The surface our binder covers is largely helical and rich in positive charge, with arginines and a lysine set around exposed tyrosines. It belongs to an ArsR family transcriptional regulator from a Nitrososphaeria archaeon.

Here is the target: MLENELIDRVADVLGALGNRTRLRIIKLIAETDRPLHIKALSRALKVRYSAIYRHVATLRKAGIVTVHEVGRSRVVALRHQKELDDLLKIATQFTK

And here is the starting minibinder, 65 residues long: MNLSNLTKEEFLALMEAFDAYMDAVESGEADTPPPELFRLVERLFERFAERYGEDEADRIFERLD

A model of the two together, with the target as the first chain:
């Protein structure tokens, strides 16, 4: 049972996951099993750099990813990959 | 910056300029921007999505083809 104070934070997390492009970003990082440059995400998903940056910012604000500068690039890593994988696996039950 | 009066065309032009700038940064032709620029870009996307909807933002700004 969700505590009242957690409702808003959980809604933010689920809202950040509720976007096709953000799910594709998460899937690609998880499948690659290493942090990825925003430019690499942009190329792989065929999405503008600025749009990937915006989606990553939404994921970061929700606590789903971290973003780090490495040289001249910004790299994105999943914070809680196992828990996120479990959550998304459960979510697929609702698609059956 | 007052984002409430930007048109869709103006939002797209700013994002394309940011894309071009980041290409130059990653190629070594320009210096890494200050953190304030990244925060401005985040606000631009937030305002666009608030005004036109996230689905419309995805449709307009995500295409590379």
């Amino acid at each position: 049972m969700l505590e009242n104070e957690l409702i808003d934070r959980v809604a933010d997390v689920l809202g950040a996951l509720g976007n096709r492009t953000r799910l594709r970003i998460i899937k690609l990082i998880a499948e690659t099993d290493r942090p990825l440059h925003i430019k690499a995400l942009s190329r792989a998903l065929k999405v503008r750099y600025s749009a990937i940056y915006r989606h990553v910012a939404t994921l970061r604000k929700a606590g789903i990813v971290t973003v780090h500068e490495v040289g001249r690039s910004r790299v994105v890593a999943l914070r809680h990959q196992k828990e996120l994988d479990d959550l998304l696996k459960i979510a697929t039950q609702f698609t059956k | 910056m007052n984002l409430s009066n930007l048109t869709k065309e103006e939002f797209l032009a700013l994002m394309e300029a940011f894309d071009a700038y980041m290409d130059a940064v990653e190629s070594g032709e320009a210096d890494t921007p200050p953190p304030e620029l990244f925060r401005l870009v985040e606000r631009l996307f937030e305002r666009f999505a608030e005004r036109y909807g996230e689905d419309e933002a995805d449709r307009i700004f995500e295409r590379l083809d």

The structures are computer predictions, and each outcome is calculated from the modelled interface rather than measured. Every step changes the best binder so far, which we call the reference.

We begin with Phe38→Tyr and Phe61→Trp, a pair predicted to be neutral. Tyr38, in the binder's second helix, rests on the target's Tyr53 and Arg74 as phenylalanine does. Trp61, in the third, preserves a backbone hydrogen bond to the target's Arg48. We keep the starting design.

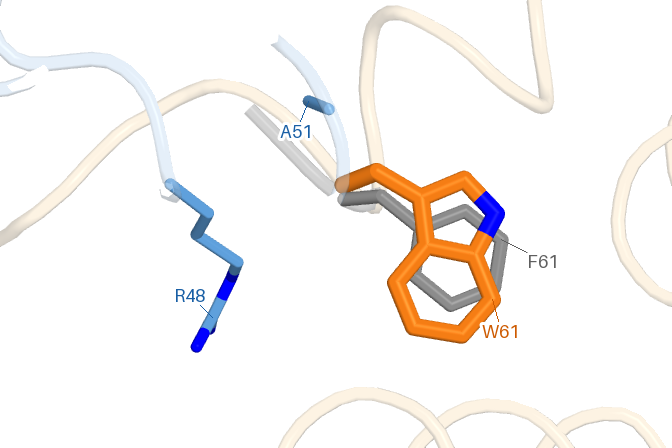
Phe61→Trp near the target's Arg48 and Ala51, with the old side chain gray, the new one orange and target residues blue. Each close-up shows one of several predicted models, with close polar atoms joined by dashes; the text follows the consensus of the predictions, so the two can differ.

Asp19→Phe with Phe61→Trp ranks far lower, and the model cannot place the binder confidently. Asp19, in the first helix, normally forms a salt bridge with the target's Arg48 and hydrogen-bonds to its Ser50. Phenylalanine can do neither, and since Trp61 was tolerated a moment ago, position 19 is the likelier cause.

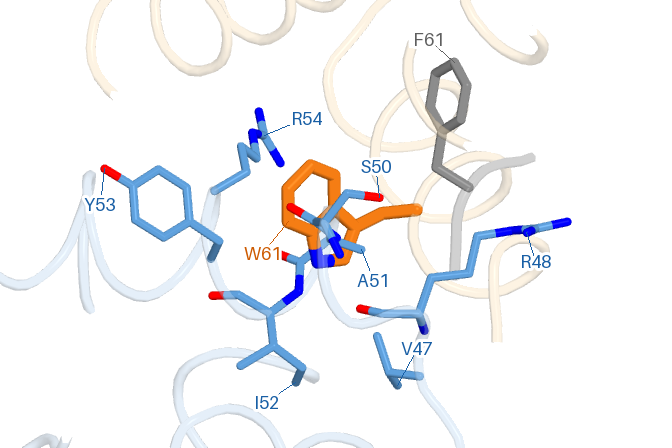
Phe61→Trp laid onto the earlier pose, near the target's Arg48, Ala51 and Arg54.

Glu26→Asp scores level with the reference, which stays. The shorter acid only grazes the target's Lys39, where glutamate lies against it, so that packing seems to matter little.

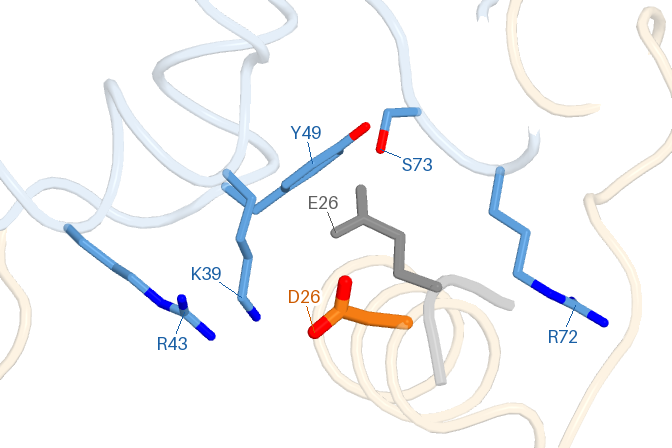
Glu26→Asp with the target's Lys39 and Arg43.

With Glu62→Val, predicted affinity decreases and the pose becomes uncertain. Glu62, in the third helix, hydrogen-bonds to the target's Thr21 and His55, which valine's side chain cannot do.

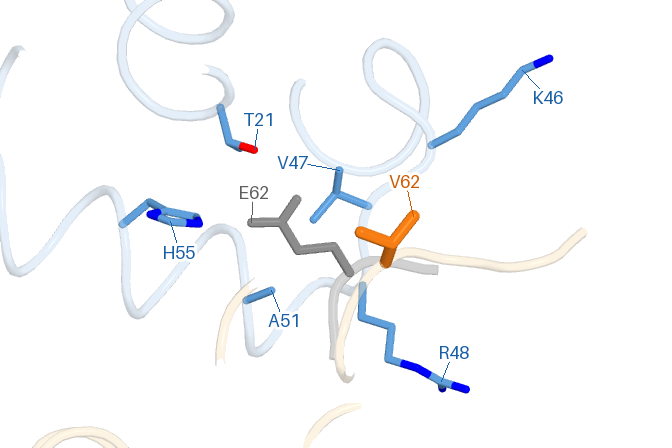
Glu62→Val among the target's Thr21, Val47 and His55.

Met22→Phe with Glu62→His also comes out behind in the prediction, without a reliable pose. The flexible methionine lying on the target's Tyr49 becomes a rigid ring, and position 62 again loses its acid. Either could be responsible.

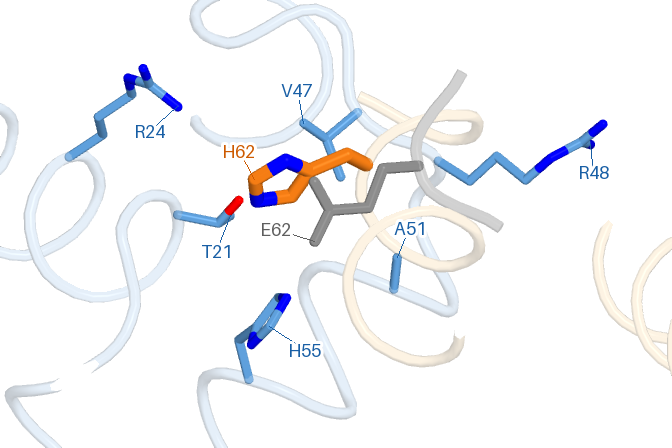
Glu62→His laid onto the earlier pose, near the target's Thr21 and His55.

Phe38→Arg with Glu54→Ile scores below the reference, and its placement is doubtful. We give up a ring against the target's Tyr53 and salt bridges to its Arg22 and Arg54. Both swaps make the binder more positive, which plausibly suits this basic surface poorly.

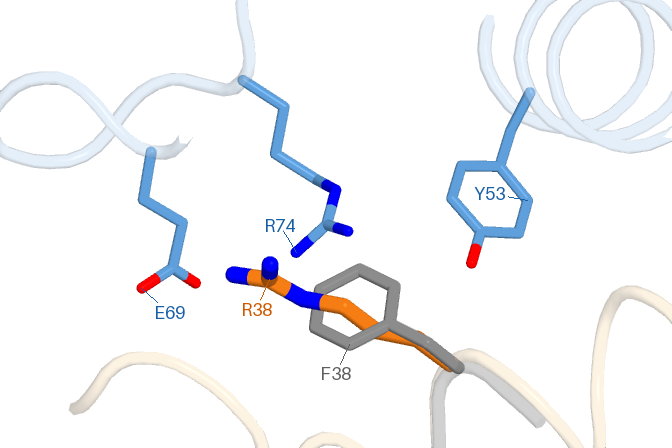
Phe38→Arg laid onto the earlier pose, with the target's Tyr53, Glu69 and Arg74.

Asp19→Gln with Phe38→Asn is predicted to be deleterious, again with no trustworthy pose. Glutamine lacks the charge to pair with the target's Arg48, and asparagine lacks a ring to cover its Tyr53. We cannot separate the effects.

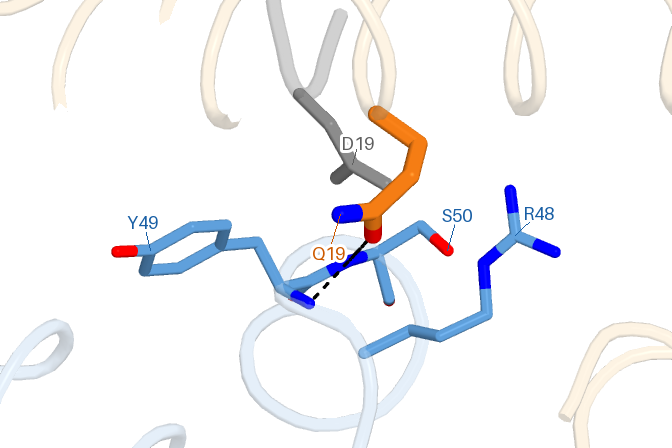
Asp19→Gln beside the target's Arg48, Tyr49 and Ser50.

Phe38→Tyr with Ala49→Val ranks higher and becomes the reference. Tyr38 keeps its place on the target's Tyr53 and Arg74, while Val49, also in the second helix, brushes the target's Arg54, where alanine had no lasting contact. Elsewhere, the binder's Glu46 gains a salt bridge to the target's Lys61, and the binder's Glu62 loses a backbone hydrogen bond. Neither swap is tested alone, so the gain belongs to the pair.

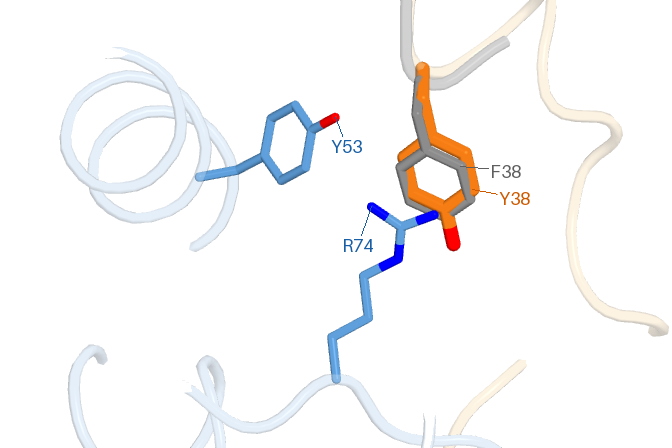
Phe38→Tyr against the target's Tyr53 and Arg74.

Met15→Asp ranks far lower and leaves the pose unresolved. Met15, in the first helix, sits against the target's Ser50. Even on a positive surface, this spot apparently prefers a long nonpolar side chain to a short acid.

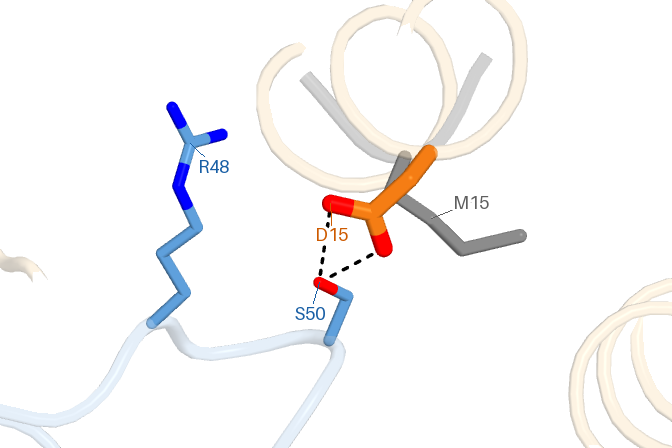
Met15→Asp near the target's Arg48 and Ser50.

Thr32→Ser is predicted to be neutral, and we keep threonine. Both versions of this loop residue only skim the target's Arg72, so the methyl group seems dispensable.

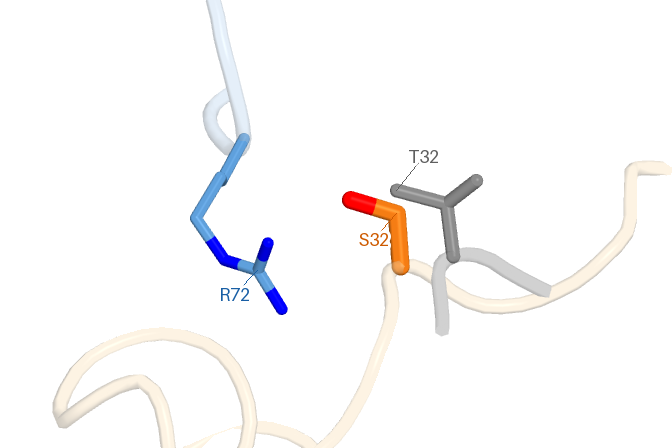
Thr32→Ser beside the target's Arg72.

With Phe61→Leu, predicted affinity increases, and we carry the swap forward. Leucine retains the backbone hydrogen bond to the target's Arg48 and adds packing on its Ala51. The binder's Phe18 and Phe45 also settle onto the target's Tyr53, with Phe45 leaving the target's Ser50. A smaller, branched side chain may let the helices seat more closely.

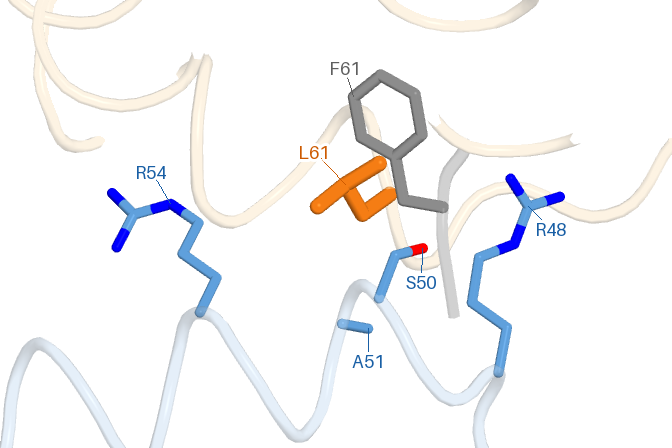
Phe61→Leu among the target's Arg48, Ala51 and Arg54.

Phe18→Leu with Tyr38→Arg scores far below the reference. Phe18 spans the target's Tyr49, Ser50 and Tyr53, whereas leucine hardly reaches Ser50. Arg38 finds a salt bridge with the target's Glu69, but gives up the ring packing and sits near the target's like-charged Arg74. The binder's Glu42 loses its hold on Tyr53 too. Stripping the cover from the target's tyrosines probably outweighs the new bridge.

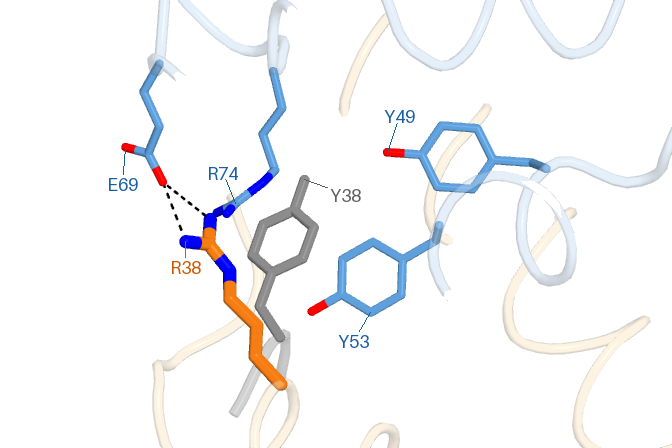
Tyr38→Arg with the target's Tyr53, Glu69 and Arg74.

Asp58→Gly comes out far behind in the prediction. From the third helix, aspartate pairs with the target's Arg22 and Arg54, while glycine scarcely meets Arg54. The lost salt bridges are a likely cause, and glycine may also loosen the helix.

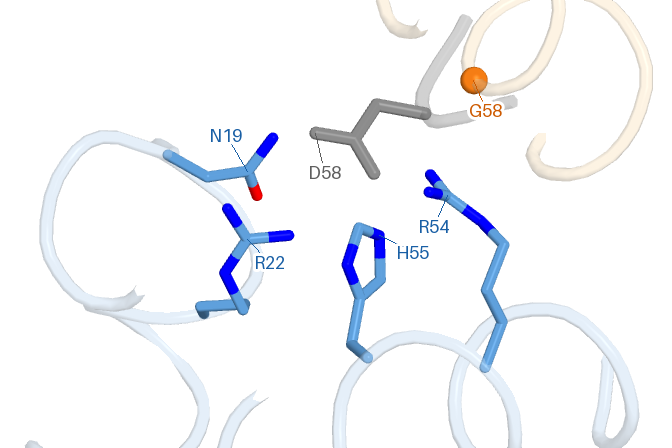
Asp58→Gly facing the target's Arg22 and Arg54.

Asp65→Glu is predicted to be strongly deleterious. The binder's terminal aspartate has no persistent contact, whereas glutamate reaches the target's Thr21, Val47 and His55. But the pose shifts, and the binder's Asp19 and Asp23 lose their salt bridges to the target's Arg48 and Lys39. The new grip at the tail seems to come at the first helix's expense.

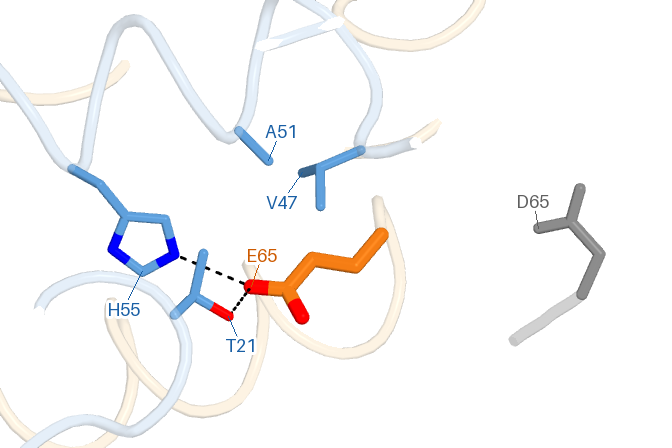
Asp65→Glu near the target's Thr21, Val47 and His55, with the old binder laid onto the new pose.

Glu16→Gln with Ala57→Met scores above the reference and replaces it. Position 16 gives up a marginal contact with the target's Arg48, while Met57, in the third helix, lies along the target's Arg54, which alanine only approached. The binder's Asp23 gains a salt bridge to Arg48 and its Tyr38 a hydrogen bond to the target's Arg74, although its Asp58 lets go of Arg54. Methionine suits an arginine's nonpolar stem, but we cannot credit it alone.

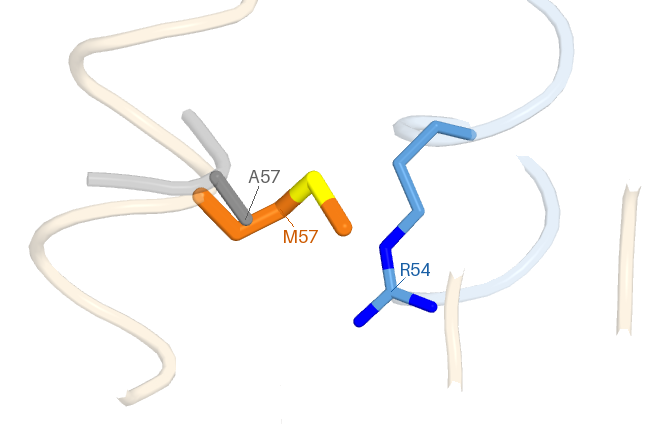
Ala57→Met beside the target's Arg54.

Asp65→Met ranks about the same, so aspartate stays. In this reference, Asp65 rests on the target's Val47 and hydrogen-bonds to the backbone of its Arg48, while methionine only glances off Arg48. The binder's Glu62 picks up a hydrogen bond to the target's Thr21, which may partly compensate.

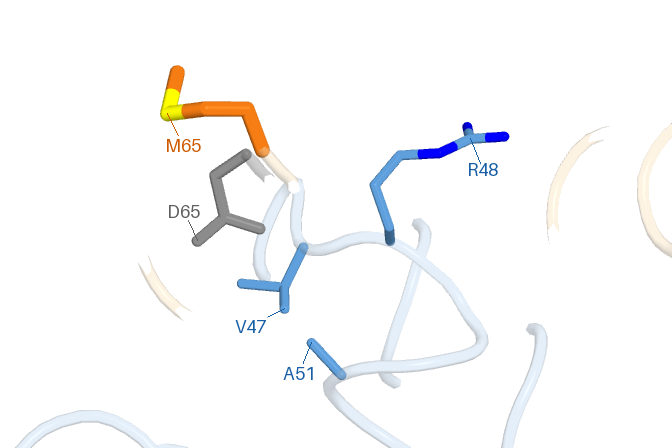
Asp65→Met near the target's Val47, Arg48 and Ala51.

The best design overall therefore carries Glu16→Gln, Phe38→Tyr, Ala49→Val, Ala57→Met and Phe61→Leu. It ranks far higher than the start, and its interface is predicted with confidence.

Here is its sequence: MNLSNLTKEEFLALMQAFDAYMDAVESGEADTPPPELYRLVERLFERFVERYGEDEMDRILERLD

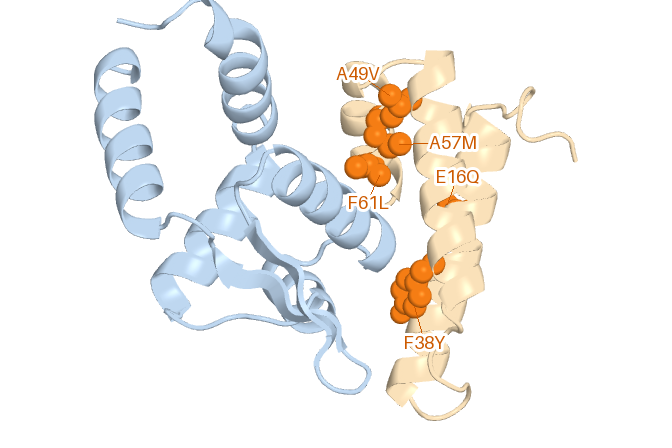
The final complex, with the target pale blue, the binder pale orange and the changed side chains as orange spheres.

So what does this target want? The predictions favor acids facing its positive charges: the binder's Asp19 at the target's Arg48 and Ser50, Asp23 at Lys39 and Arg48, Glu54 at Arg54, and Asp58 at Arg22. They also favor keeping the binder's Glu62, though its final contacts do not explain why.

Among those charges, they favor the binder's aromatic Phe18, Tyr38 and Phe45 over the target's Tyr49 and Tyr53. Nonpolar side chains complete the fit, with the binder's Met15 on the target's Ser50, Met22 on Tyr49, Met57 on Arg54, and a compact Leu61 on Ala51. Binder positions 26 and 32 tolerate conservative swaps.

In the binder, the predictions argue against aspartate at 15, glycine at 58 and glutamate at 65. They also disfavor removing the acid at 19 or the rings at 18 and 38, although those swaps were only tried in pairs.